Interviewer: How does a small binder match a surface that mixes exposed aromatic rings and prolines with patches of arginine and glutamate? That is the problem posed by this WXG100 family type VII secretion target from Streptomyces, and we begin with a two-helix minibinder of 63 residues.

The target sequence is: MSHTFEELVAKQRAADEAHTRVEQLRETYGPPAQERWTGTQSGTYETALRAWRDLARDLQTALSEYASEAGRPRPEIETEVERAARSGPADGGAPGTDGA

The starting binder is: MSEEQRKIYLIVKLPKDFYNALEALKKLFRAAEKAGKLDNEEADKAIQSLFDAYDKALAKIKQ

Predicted complex (target, then binder):
Amino acid sequence: MSHTFEELVAKQRAADEAHTRVEQLRETYGPPAQERWTGTQSGTYETALRAWRDLARDLQTALSEYASEAGRPRPEIETEVERAARSGPADGGAPGTDGA
Amino acid sequence: MSEEQRKIYLIVKLPKDFYNALEALKKLFRAAEKAGKLDNEEADKAIQSLFDAYDKALAKIKQ
């Protein structure tokens, strides 16, 4: 197989972290309609946005390849990967509560 | 459209619309799977088309 399930979970976490970074930058810099973003702030934001977009596309491509090789429905794989990404290493509690 | 409006669209609206559209496609494909009507290849193409549309929108705004 071209990908492992754990590789997909790592890609999901990376994409989620990158998206959080984009949102944090918008929050920190303030609404662009009300705040004048500097050239440096705009450049930093655009870099973060590109990183998120690239990671999101990489994840979707890997999910497609994994699902094709496994002969399984893509949404089933994606749901499992998303739930595993949310559970994290510290999740030892009741199944279904943290995994939902 | 003013330069300021284009900047707000590029920074806020377009990325949020793209994220929301991607999440909406995922929900649609899950519903199709539960109905026994999912085609993985069609789902893959729809997702790639969404990324392509996002890239095209970015390029058009930066002109």

Designer: Every structure and binding outcome here is a computational estimate, and none has been measured. Each design is built on the best design so far and compared with it.

Interviewer: What does F29V do in the binder's first helix?

Designer: It is predicted to weaken binding greatly. The phenylalanine only grazes target P75, and valine has no stable contact. Neighboring binder residues also lose contacts with target P73, E78 and T79, so the ring may help seat this end of the helix.

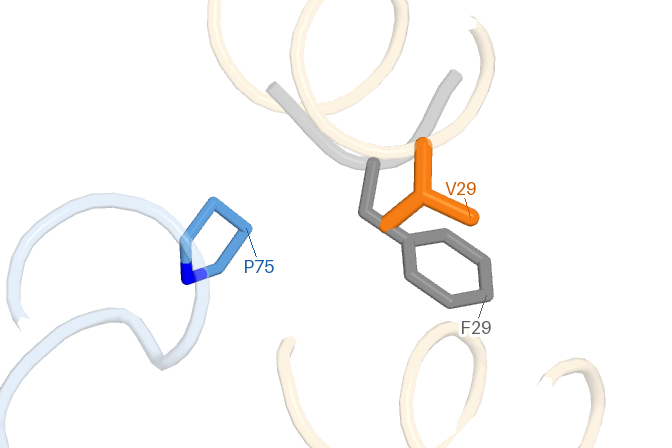
F29V near target P75, with the old side chain gray, the new one orange and target residues blue. Each close-up shows one of several predicted models, with close polar atoms joined by dashes; a bond that most other predictions lack is treated as absent in the text.

Interviewer: And E33F, a turn further along?

Designer: Predicted binding is essentially unchanged, so we keep glutamate. Both side chains lie against target P73 and P75, and removing the negative charge near target E76 brings no net gain.

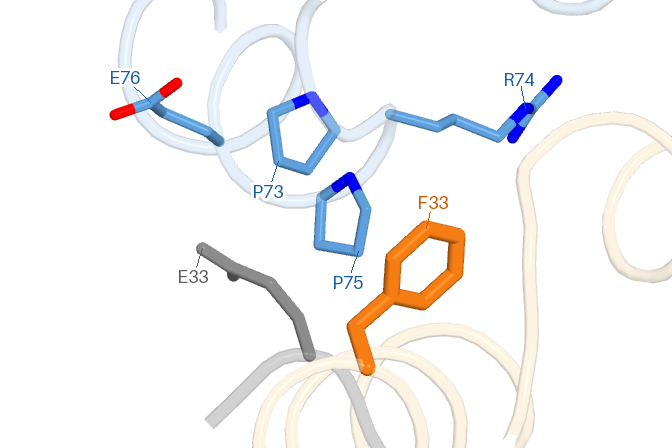
E33F with target P73, R74, P75 and E76.

Interviewer: What about K26Y in the same helix?

Designer: That design underperforms badly in silico. Tyrosine still rests against target E78 but loses lysine's salt bridges to E78 and E82, suggesting that this acidic patch needs a positive partner.

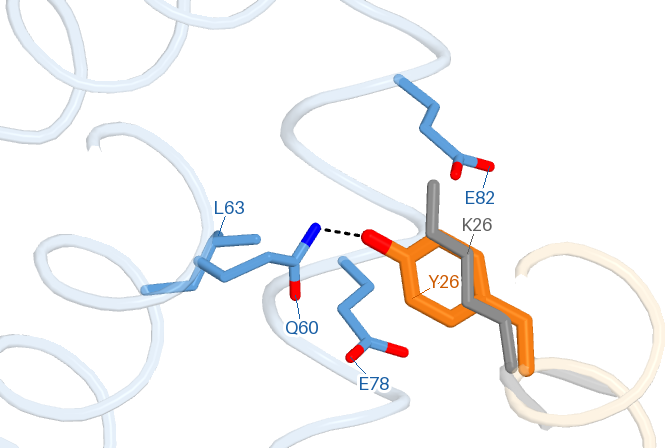
K26Y with target E78 and E82.

Interviewer: How does N40Y fare in the second helix?

Designer: It is computed to be unfavorable. Asparagine hydrogen-bonds to the target backbone at R72 and R74, whereas tyrosine just leans on P73. The ring apparently cannot replace that small, well-placed amide.

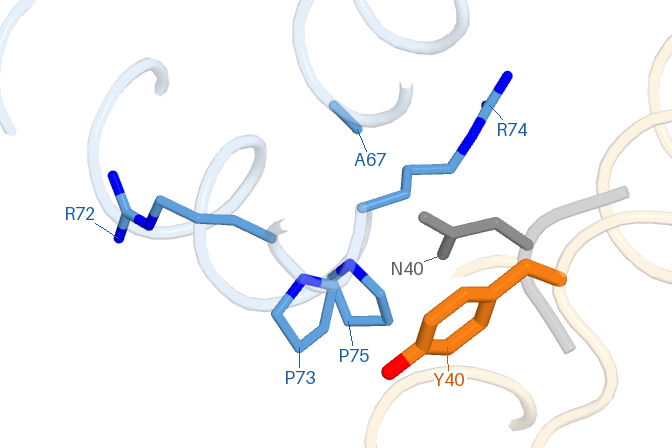
N40Y with target R72, P73 and R74.

Interviewer: And L38F, in the loop between the helices?

Designer: It is computed to be neutral, and leucine stays. Phenylalanine keeps target P73 and P75 and adds R74, but binder N40 loses its packing there, so the changes may cancel.

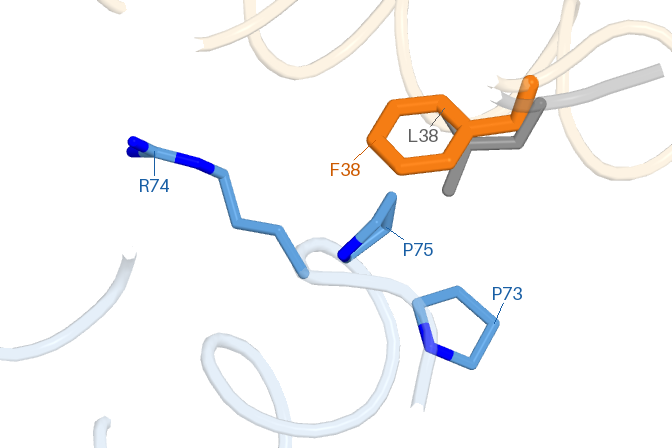
L38F with target P73, R74 and P75.

Interviewer: What happens with I8M, early in the first helix?

Designer: This replacement is predicted to strengthen binding and is carried forward. Isoleucine touches target P32 and A33, while methionine keeps P32 and reaches W37 and S42. Binder V12 also meets target W37. The longer, flexible chain may fit this surface better.

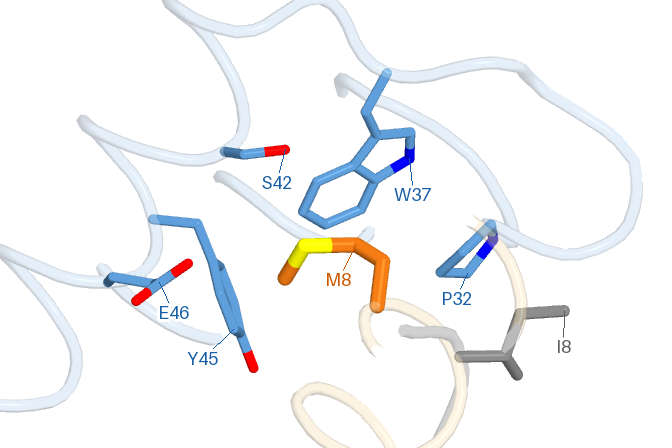
I8M with target P32, W37 and S42, the old binder overlaid on the new pose.

Interviewer: What of F51I in the second helix?

Designer: It is computed to be strongly unfavorable. Phenylalanine spans target A56, R57 and Q60, and isoleucine no longer reaches A56. A broad ring probably covers the space over that small alanine better than a branched chain.

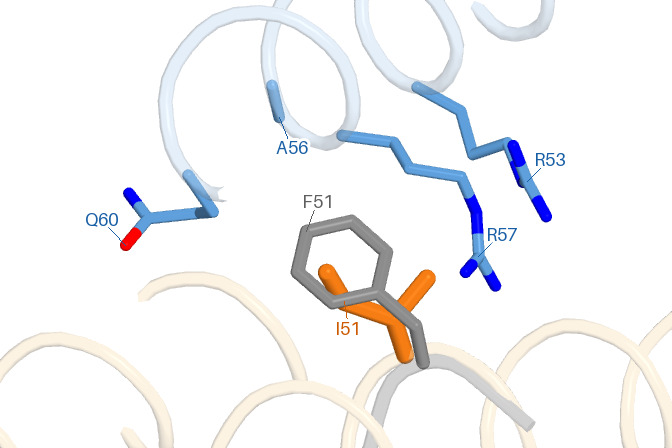
F51I with target A56, R57 and Q60.

Interviewer: And N40V, in the same helix?

Designer: It underperforms in silico. Valine makes no lasting target contact. Like tyrosine, it loses the hydrogen bonds to the target backbone, which points to those bonds as the reason asparagine is favored.

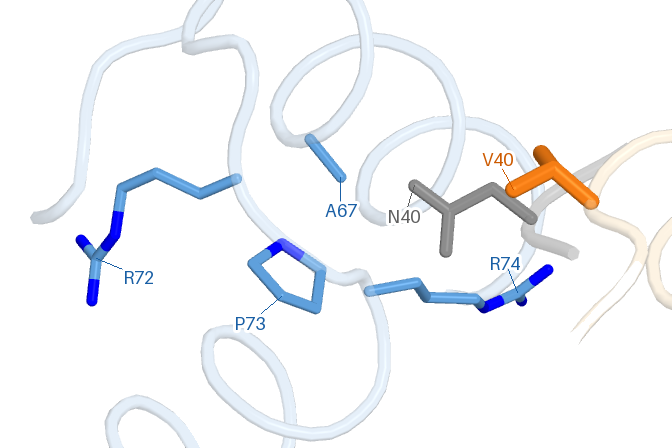
N40V with target R72, P73 and R74.

Interviewer: What does K16I do, midway along the first helix?

Designer: It outperforms in silico, giving a new best design so far. Lysine only brushes target R26, while isoleucine settles against it. A nonpolar chain can probably use arginine's hydrocarbon stem without bringing another positive charge close.

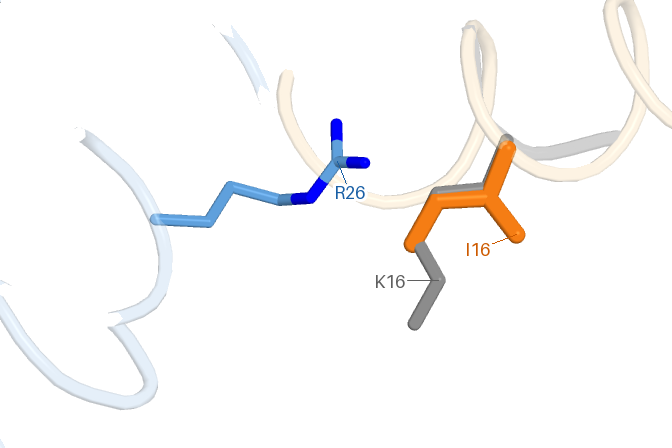
K16I with target R26.

Interviewer: What if M8I restores the original residue there in the first helix?

Designer: Predicted binding hardly moves, and methionine stays. Isoleucine keeps target W37 but loses P32, S42 and Y45. Those losses do not explain a tie, so methionine's advantage is uncertain once binder I16 is present.

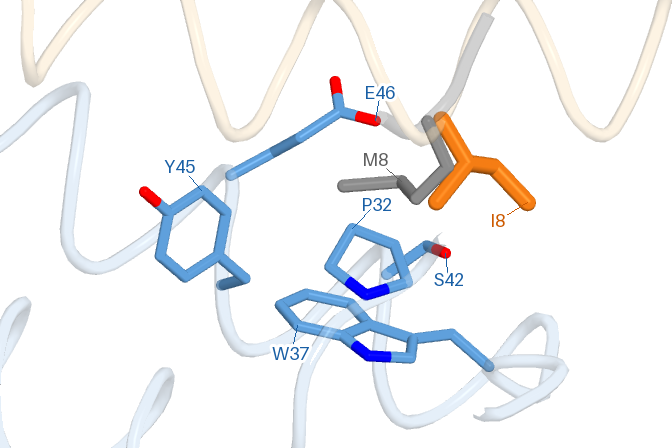
M8I with target P32, W37, S42 and Y45.

Interviewer: How about E4L, E33F, N40Y and D52L together, across both helices?

Designer: They are predicted to weaken binding sharply. Binder position 4 stays out of steady contact, 33 still touches target P73 and P75, and 52 still skims target R57. N40Y again removes the backbone hydrogen bonds and probably contributes, but the larger drop cannot be assigned to one replacement.

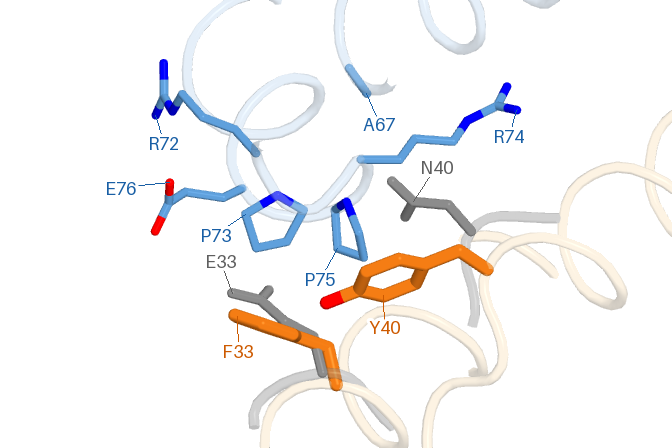
N40Y and E33F with target R72, P73, R74 and P75.

Interviewer: And D44Q in the second helix?

Designer: That design ties in silico and is not kept. A salt bridge to target R74 becomes a hydrogen bond, and target S64 stays in contact but loses its hydrogen bond. The charge seems dispensable.

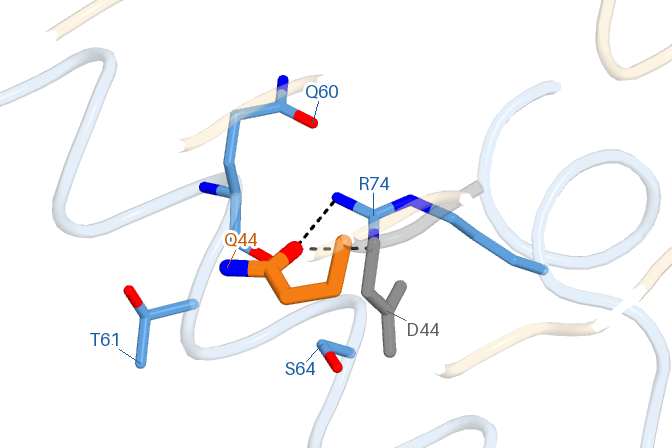
D44Q with target S64 and R74.

Interviewer: What about E33Q in the first helix?

Designer: It is computed to be neutral, so glutamate remains. Glutamine preserves the contacts with target P73 and P75. As with phenylalanine, removing the charge near target E76 seems to matter little.

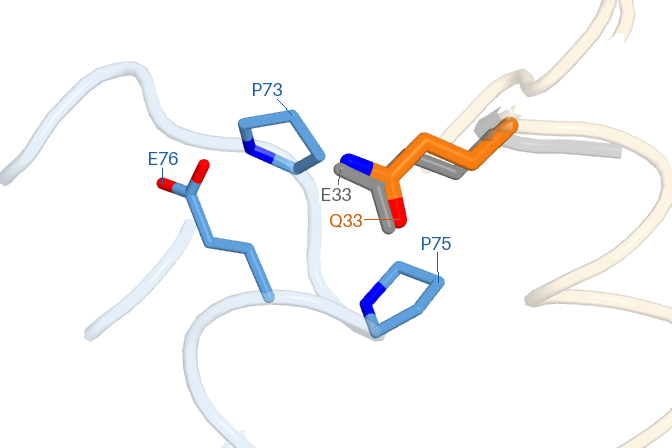
E33Q with target P73, P75 and E76.

Interviewer: And Q5Y, near that helix's beginning?

Designer: It is predicted to weaken binding. Glutamine lightly touches target P32, A33, E35 and R36, while tyrosine finds no stable partner. Binder M1 and M8 lose contacts too, so the ring may unsettle this end.

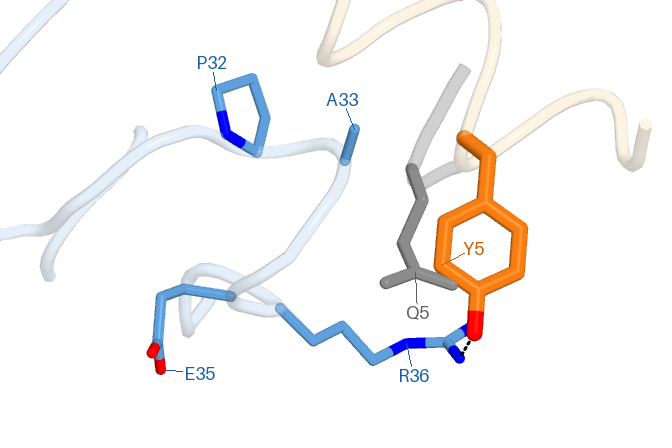
Q5Y with target P32, A33, E35 and R36.

Interviewer: What comes of P15D, Y19H and E33A in the first helix, with D55E in the second?

Designer: Predicted binding is about level, and none is kept. Binder D15 retains proline's contact with target L49, adding a salt bridge to R26 and a hydrogen bond to Y45. The new histidine still meets target H19 and W52, and the glutamate still pairs with target R53 and R57. However, binder A33 loses target P73, and binder M8 loses target P32. Gains and losses may offset each other.

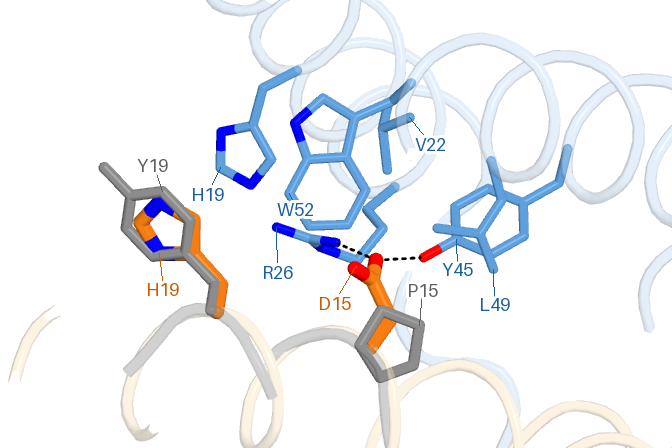
P15D and Y19H with target H19, R26, Y45, L49 and W52.

Interviewer: And Y9D and E33Q in the first helix, with D44Q and Q48D in the second?

Designer: The combination is computed to be favorable, and all four are carried forward. Binder D48 forms a salt bridge with target R57, which glutamine only grazes. Position 9 remains marginal against target P32 and A33, while E33Q and D44Q, each neutral alone, repeat their earlier contacts. The new salt bridge is a plausible cause, but no design isolates it.

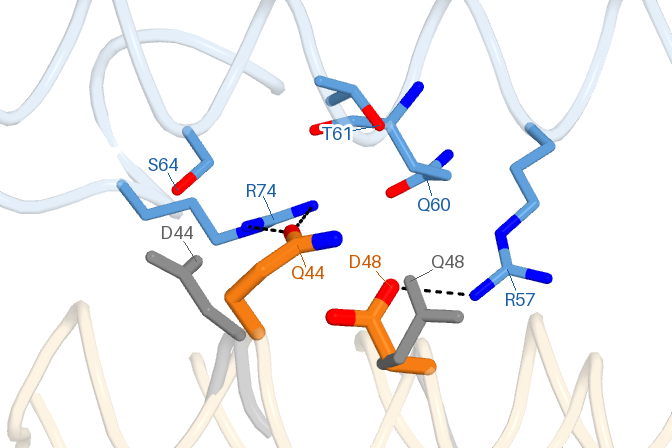
D44Q and Q48D with target R57, S64 and R74.

Interviewer: What about M1I at the N-terminus, with K26Y, I47K and Y54F in the helices?

Designer: This design underperforms by a wide margin in silico, and the binder sits differently. Binder Y26 gives up target E78 and E82 for W52 and A100, while binder K47 leaves target Q60 to pair with E78. Position 1 loses target A33, and 54 keeps target R53. K26Y is a likely contributor, given its effect alone, but the others may share responsibility.

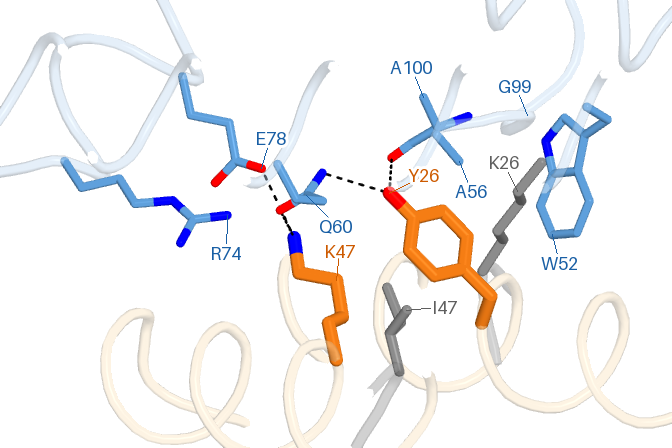
K26Y and I47K with target W52, Q60, E78 and A100, the old binder overlaid on the new pose.

Interviewer: How does F18L fare in the first helix?

Designer: Binding is predicted to weaken greatly. Phenylalanine lies against target W52, and leucine makes no steady contact. Binder K26 also loses its salt bridge to target E78, so the aromatic pairing may help position the helix.

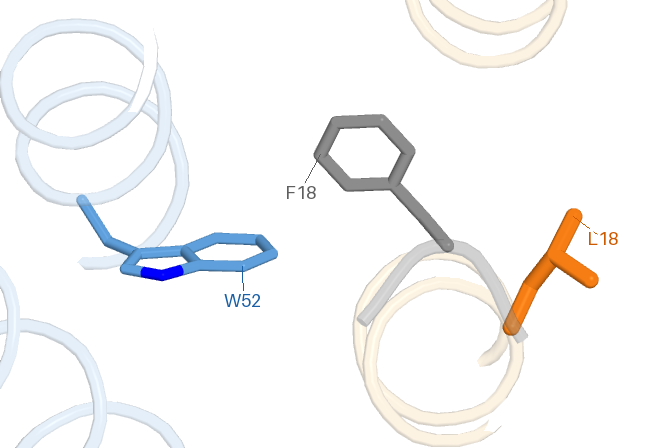
F18L with target W52.

Interviewer: And L38I in the loop?

Designer: It makes little difference in silico, so leucine stays. Isoleucine holds target P75 and loses P73, suggesting some freedom in the shape of this hydrophobic residue.

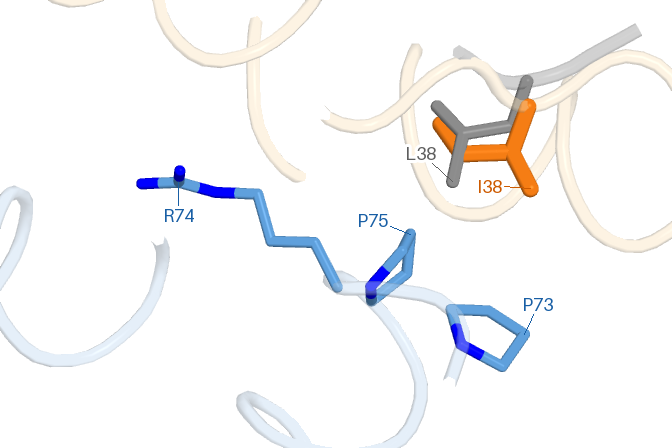
L38I with target P73, R74 and P75.

Interviewer: Which design is best overall?

Designer: The one carrying I8M, Y9D, K16I, E33Q, D44Q and Q48D. It far outperforms the start in silico, and its interface is predicted with confidence.

Its sequence is: MSEEQRKMDLIVKLPIDFYNALEALKKLFRAAQKAGKLDNEEAQKAIDSLFDAYDKALAKIKQ

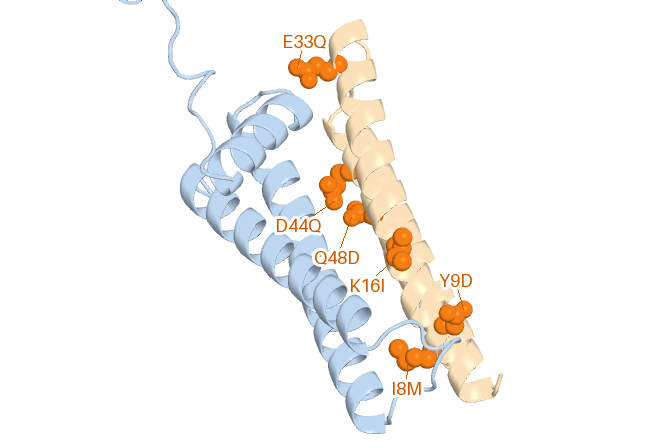
The final complex, with the target pale blue, the binder pale orange and side chains that differ from the start as orange spheres.

Interviewer: What does this target want from a binder?

Designer: The predictions favor aromatic rings at binder F18 and F51, against target W52 and the surface around A56, and at F29 despite its slight contact. They favor a positive binder K26 facing target E78 and E82, and the amide of binder N40 against the target backbone.

They also favor a nonpolar binder I16 beside target R26 and, less certainly, methionine at 8 and aspartate at 48. Binder positions 33, 38 and 44 tolerate the alternatives tried. The predictions argue against trading the three phenylalanines for smaller aliphatic chains, placing tyrosine at 5, removing the charge at 26 or giving up the hydrogen bonds at 40.